Scientist: The target is a ricin B lectin domain-containing protein, and the binder is an 85-residue minibinder. Ricin B-type lectin domains are best known for binding sugars. Here are the two sequences.
Target: MLKKIAAMGAAGVLCWGLNTAPASAAATMEYVHIESVADVGECLDYRSDWGPYTTTCNEGAYQTWLMSPYAETETELRQNAGARLCLVARNGVPVMRDCIAGDQAALWTLHDGGGAGWQLVNKATKTCLVAGSDDHHRVGMNTCSTGGSRSWILYT
Starting binder: QEEEERSRKRHRSSSRSREETAEVLRKMKEEIREYKRKHKGEYKEYKKKKKAGLPPSEKQQEIVAFIHKLKRDYSQFIFKRVKKQ

Predicted structure:
């Protein structure tokens, strides 16, 4: 049957035409789990009633974060579940908000924590994500110092 | 056009280096996966005890510490890379 009239021909063009962008424009991003060095076996997670916190690592989508794998590169930390929100430092507190281009409070840098793990440094505040010690283990922001509460193990 | 494409395929030393790095990462991930599988029962019990506020056994602590060490090694390998200018 010869009726595959190229009426659908526009659809067949997209697999070749979309290759025009330079490969250097596509940053490599990884899906990672962010485990606390201070609370071994607890990973960064989010609940709408508590905000970002750590709890038992489960490798689930709420504990999976899309980010750049390159140290010293500014990256969003975008949760791979629900509304796919970004970790944002707002009023000195880490919160989950829409990912907005140009929002420096949504950008983080990986700094070497001196062998304990990685520090997550916020571009806007110049402070680090810290593991919480309250009943809910809600994460906070504080000065970057050496030590387990500022240190995170990132893995895919 | 055809000659140009073949010429590019022959001169790809940087893609070989990326393939070698990817293989190392694959092996490290496999090691973590295999160790977790070998100790799945103890790891699951550790997580259960931790959630209940109960102390884990020494064996469970050793297993989790070793998993944590393997994850740290992986994390340092993959995330030590810096973007070249």
């Amino acid at each position: 049957m010869l009726k595959k009239i190229a009426a659908m021909g526009a659809a067949g063009v997209l697999c070749w035409g979309l290759n025009t962008a330079p490969a250097s424009a596509a940053a490599t991003m990884e899906y990672v789990h962010i485990e606390s060095v201070a609370d071994v076996g607890e990973c960064l997670d989010y609940r709408s009633d508590w905000g970002p916190y750590t709890t038992t690592c489960n490798e689930g989508a709420y504990q999976t974060w899309l980010m750049s794998p390159y140290a010293e590169t500014e990256t969003e930390l975008r949760q791979n579940a629900g509304a796919r929100l970004c970790l944002v430092a707002r009023n000195g507190v880490p919160v989950m908000r829409d990912c907005i281009a140009g929002d420096q409070a949504a950008l983080w840098t990986l700094h070497d924590g001196g062998g304990a793990g990685w520090q997550l440094v916020n571009k806007a505040t110049k402070t680090c994500l810290v593991a919480g010690s309250d009943d809910h283990h809600r994460v906070g922001m504080n000065t970057c110092s050496t030590g387990g509460s500022r240190s995170w193990i990132l893995y895919t | 056009q055809e000659e140009e494409e073949r010429s590019r395929k022959r001169h790809r030393s940087s893609s070989r280096s990326r393939e070698e790095t990817a293989e190392v990462l694959r092996k490290m991930k496999e090691e973590i996966r295999e160790y977790k599988r070998k100790h799945k029962g103890e790891y699951k019990e550790y997580k259960k005890k931790k959630k209940a506020g109960l102390p884990p056994s020494e064996k469970q602590q050793e297993i989790v510490a070793f998993i944590h060490k393997l994850k740290r090694d992986y994390s340092q390998f993959i995330f030590k890379r810096v973007k070249k200018q």
How does the starting design sit on the target?

Colleague: Mostly through its second helix. Binder V64 and H68 lie against target V40, and H68 also reaches V37 and I153. K71 forms a salt bridge with target E35 and rests on Y155, while R72 covers I153. Y74 touches Y155 and hydrogen-bonds to T156. S75 hydrogen-bonds to W118 and to the backbone of L154. F79 sits among P69, L110, W118 and L154, with K80 also on W118. From the first helix, only K47 contributes, against T56. All of this is modelled: the structures and the binding effects alike come from computation, and no experiment stands behind them.

Scientist: The first mutant carries three replacements: H to Q at position 68, Y to Q at position 74 and F to L at position 79. That changes three of the contacts you just listed. What happens?

Colleague: Together they are predicted to improve binding, so this mutant becomes the current lead. Q68 now hydrogen-bonds to target E35 and keeps V40. Q74 hydrogen-bonds to T156, both side chain and backbone, and still touches Y155. L79 keeps only W118. The binder shifts, K29 gains T156, and K47 loses T56. The added polar contacts may be what helps, but the three replacements can't be separated.

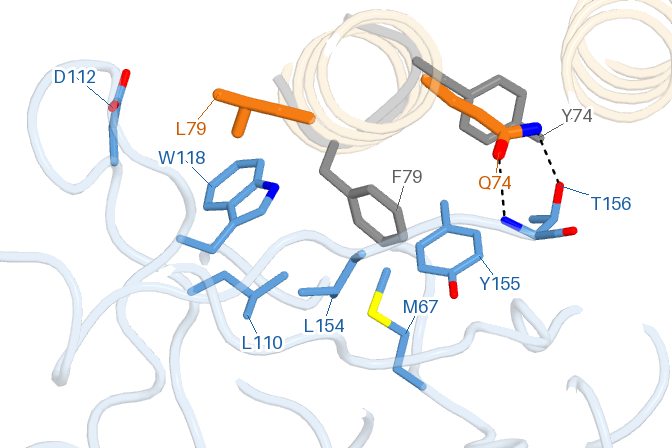
Y to Q at position 74 and F to L at position 79, with the old side chains in gray, the new ones in orange and target residues M67, L110, D112, W118, L154, Y155 and T156 in blue. Here and below, any dashes link polar atoms that lie close in one sampled model; the discussion ignores those that don't recur across predictions.

Scientist: On that lead, the next mutant combines K to R at position 47, K to R at position 50 and V to N at position 64. In the lead, K47 has no steady contact, K50 forms a salt bridge with target E42, and V64 only grazes V40.

Colleague: This one is expected to hurt, so the lead stays. R50 loses the salt bridge and finds no steady partner. R47 brushes G41, T56 and C57, and N64 still only grazes V40. The binder shifts too. The lost charge pair is a likely contributor, though the trio doesn't isolate it.

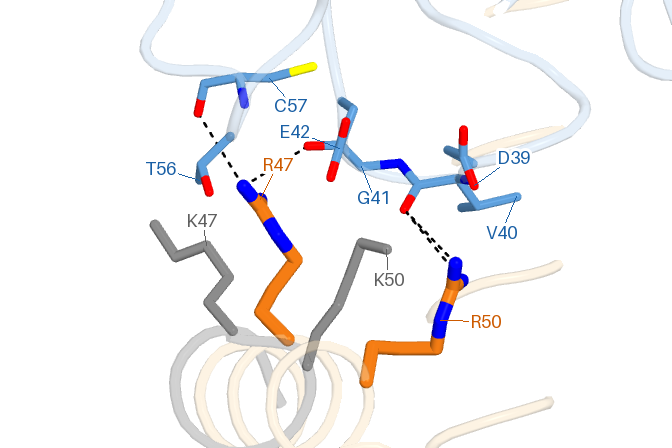
K to R at positions 47 and 50, shown with target residues D39, V40, G41, E42, T56 and C57.

Scientist: Now a single replacement, Q to K at position 74. Q74 is the residue that touches Y155 and hydrogen-bonds to T156. Does a charged side chain do as well there?

Colleague: No, it is predicted to be severely damaging. The model can't place this mutant with confidence, so there are no new contacts to read. Perhaps a charge is a poor substitute for Q's neutral polar group at this spot.

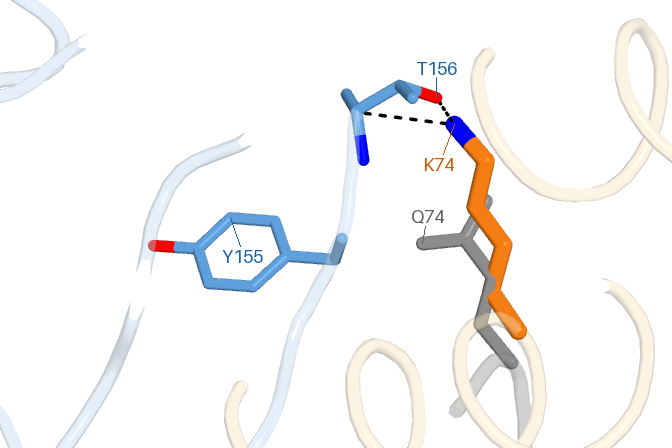
Q to K at position 74, shown with target residues Y155 and T156.

Scientist: Back on the lead, take Q to F at position 85, in the loop at the binder's end. Q85 lies against target Y70.

Colleague: Predicted affinity is essentially unchanged, and the lead stands. F85 has no steady contact with the target, while R72 picks up A116. The Y70 contact seems to be dispensable.

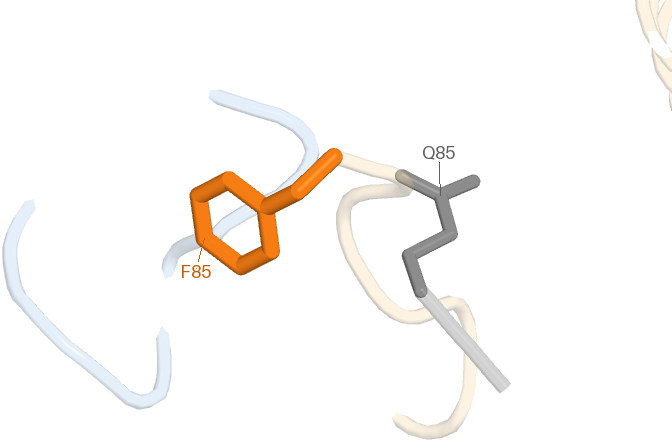
Q to F at position 85, with the old binder laid onto the new pose.

Scientist: What about L to F at position 25, in the first helix? L25 makes only slight contact with target E30 and T156.

Colleague: It is predicted to impair binding, so it is not kept. F25 still grazes T156 but no longer E30. Contacts this faint hardly explain the loss; the larger ring may simply be harder to accommodate.

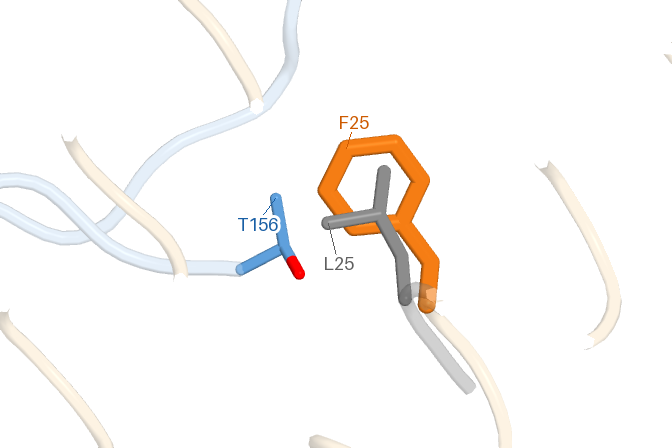
L to F at position 25, with the old binder laid onto the new pose and target residue T156 shown.

Scientist: The next mutant has Y to F at position 46, Q to P at position 74 and L to F at position 79. Y46 barely meets target V40, Q74 holds Y155 and T156, and L79 rests on W118.

Colleague: A large predicted loss, and again no reliable placement of the binder. P is known to disrupt helices, and position 74 is within one, so it is a natural suspect. Still, the other two replacements could share the blame.

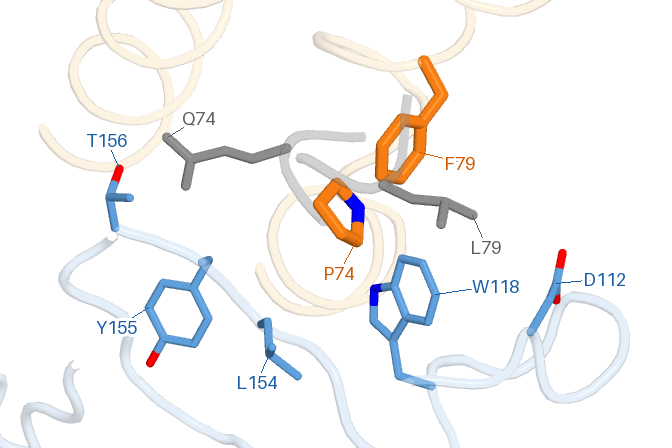
Q to P at position 74 and L to F at position 79, with the mutant laid onto the earlier design's pose and target residues D112, W118, L154, Y155 and T156 shown.

Scientist: R to F at position 81 comes next. In the lead, R81 forms a salt bridge with target E30, so this trades a charge for an aromatic ring.

Colleague: It is predicted to be tolerated, with no real change, and the lead remains. F81 settles on T28 and M29 as the binder shifts. K71 gains a hydrogen bond to Y155, and S75 touches I153. These new contacts may compensate for the missing salt bridge.

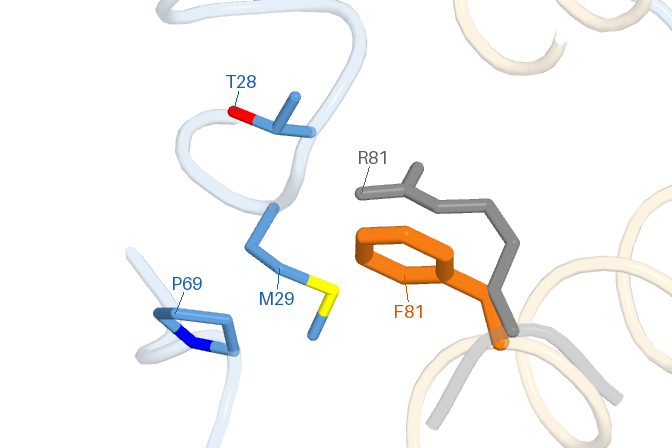
R to F at position 81, with the old binder laid onto the new pose and target residues T28, M29 and P69 shown.

Scientist: Then K to Y at position 29, where K29 lies against target T156.

Colleague: Predicted affinity is lower, so K29 stays. Yet Y29 still touches T156, and R72 even gains A116. The contacts don't account for the drop; losing a positive charge near an acidic target surface is one possibility.

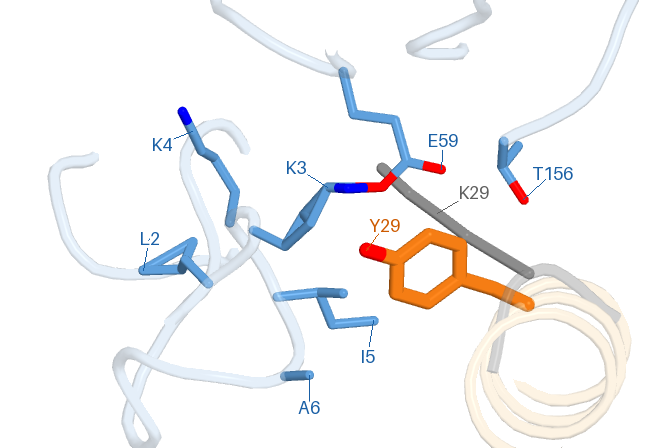
K to Y at position 29, with the old binder laid onto the new pose and target residues L2, K3, K4, I5, A6, E59 and T156 shown.

Scientist: Another triple: V to N at position 82, K to N at position 83 and Q to W at position 85. V82 covers target P69 and Y70, K83 lies along E72, and Q85 touches Y70.

Colleague: Taken together, they are predicted to make no real difference, so nothing is carried forward. N82 keeps Y70, N83 hydrogen-bonds to E72, and W85 has no steady contact. Elsewhere, K80 forms a salt bridge with E72, L79 reaches M67 and R72 reaches A116, but S75 loses its hydrogen bond to W118. Those gains and losses may roughly cancel.

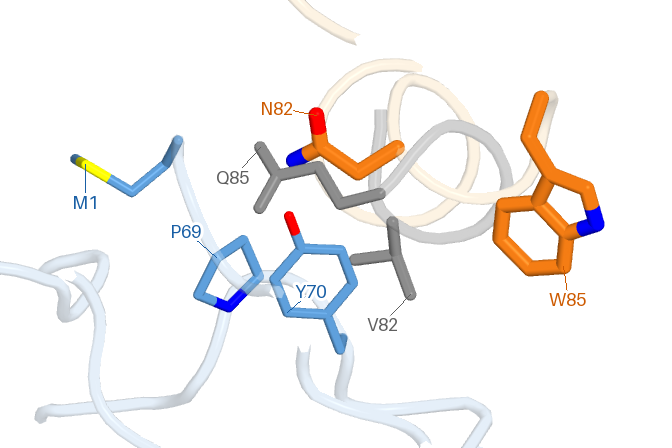
V to N at position 82 and Q to W at position 85, with the old binder laid onto the new pose and target residues M1, P69 and Y70 shown.

Scientist: What if K to Y at position 29 returns, alongside K to L at position 50 and Q to L at position 68? K29 touches T156, K50 pairs with target E42, and Q68 hydrogen-bonds to E35 while resting on V40.

Colleague: That combination is predicted to be badly damaging, and the model finds no trustworthy pose. Y29 alone is already expected to hurt, though less. L50 and L68 can't offer the charge or polarity that faced E42 and E35, which probably adds to the loss, but their shares are unknown.

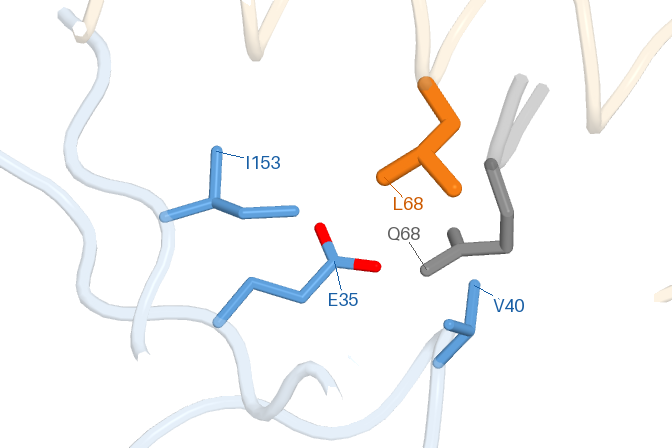
Q to L at position 68, shown with target residues E35, V40 and I153.

Scientist: Now Y to W at position 46 by itself. Y46 only skims target V40.

Colleague: This replacement is predicted to be advantageous, and it becomes the current lead. W46 now rests firmly on V40, and K50 forms a salt bridge with D39. The bigger nonpolar surface of W plausibly suits V40.

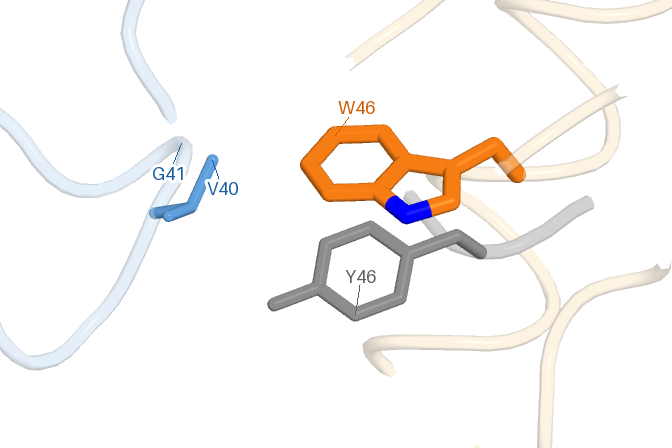
Y to W at position 46, shown with target residues V40 and G41.

Scientist: With W46 in place, try R to K at position 33. R33 has no steady contact with the target.

Colleague: Predicted binding holds level, and the lead is kept. K33 touches nothing steadily either. K71 gains a hydrogen bond to Y155, while Q76 loses W118. A swap that preserves charge, away from the contacts, would be expected to matter little.

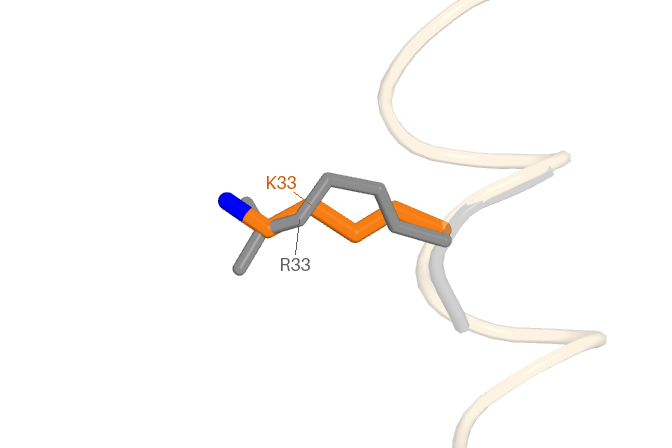
R to K at position 33, in a region with no target residue close enough to be drawn.

Scientist: S to L at position 75 looks more drastic. S75 hydrogen-bonds to target W118 and to the backbone of L154, shares a backbone-to-backbone hydrogen bond with L154, and touches I153.

Colleague: Even so, it is predicted to be tolerated, neither better nor worse. L75 lies on W118 and L154 without those hydrogen bonds, and the binder shifts. Q68 and K71 move onto I153, and R72 forms a salt bridge with D112. In exchange, K36 loses its salt bridge with E59, and Q68 loses both E35 and V40. Nonpolar contact may offset the lost polar ones.

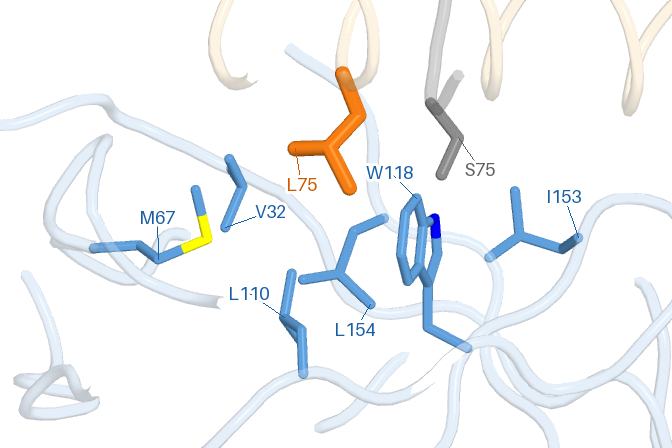
S to L at position 75, shown with target residues V32, M67, L110, W118, I153 and L154.

Scientist: And K to H at position 83, where K83 just grazes target E72?

Colleague: No meaningful change is predicted, so the lead holds. H83 hydrogen-bonds to the backbone of L110, and V82 moves from P69 to L110. One modest contact seems to replace another.

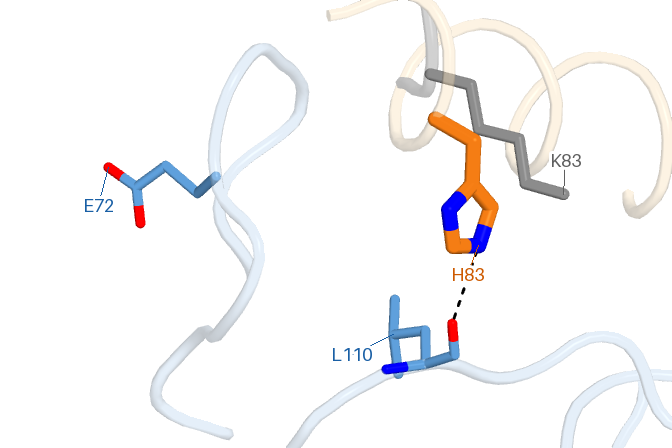
K to H at position 83, shown with target residues E72 and L110.

Scientist: The next mutant joins K to F at position 47, K to E at position 71 and R to G at position 72. K47 barely meets target T56, K71 pairs with E35 and rests on Y155, and R72 covers I153.

Colleague: A large loss is predicted, with no dependable pose. E71 would put a negative charge where K71 met the negative E35, a likely source of trouble. G72 also gives up its side chain, so the blame can't be divided.

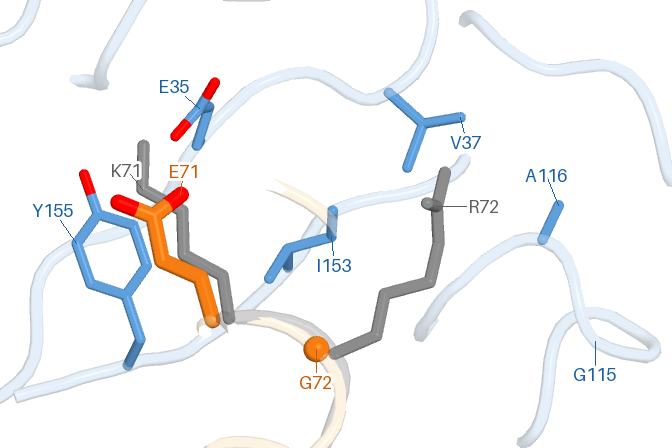
K to E at position 71 and R to G at position 72, with the mutant laid onto the earlier design's pose and target residues E35, V37, G115, A116, I153 and Y155 shown.

Scientist: That completes the series. Which design comes out best?

Colleague: The lead with W46, which also carries Q68, Q74 and L79. Its predicted gain over the starting design is large.
Final binder: QEEEERSRKRHRSSSRSREETAEVLRKMKEEIREYKRKHKGEYKEWKKKKKAGLPPSEKQQEIVAFIQKLKRDQSQFILKRVKKQ

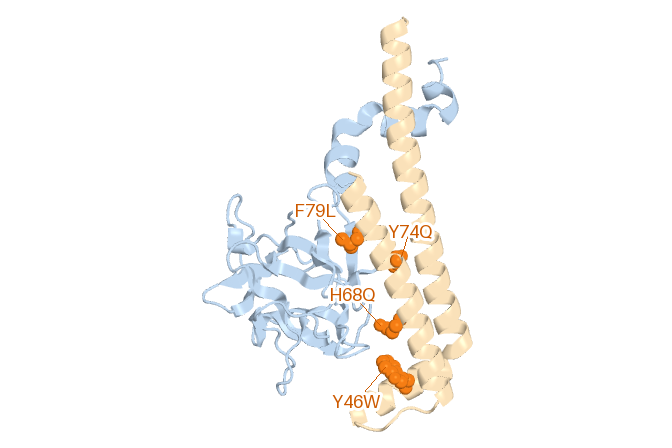
The whole final complex, with the target in pale blue, the binder in pale orange and the side chains that differ from the start as orange spheres.

Scientist: So what does this target want from a binder?

Colleague: The predictions favor a second helix that mixes polar, positive and nonpolar side chains. Position 74 is the most clearly demanding: Q serves Y155 and T156, K alone is very costly, and P appears in another heavy loss. At 68, Q can meet both E35 and V40; L there comes only within a failed combination.

Positive charge suits the target's acidic patches. K71 faces E35, K50 faces D39, and K36 faces E59. Avoid reversing the charge at 71 or removing it at 50, though both warnings rest on combined replacements. R at 50 also falls in a weaker trio, so K is the safer choice. K29 is worth keeping, since Y alone is expected to hurt.

For nonpolar contact, a broad aromatic at 46 suits V40, and W is the one clear single gain. L79 fits against L110 and W118, though its own effect is never isolated. At 25, L is preferred over F.

Other places are forgiving: 33, 75, 81, 83 and 85 accept the changes tried, even when a hydrogen bond or salt bridge goes. A contact in the model is therefore a clue to what matters, not proof.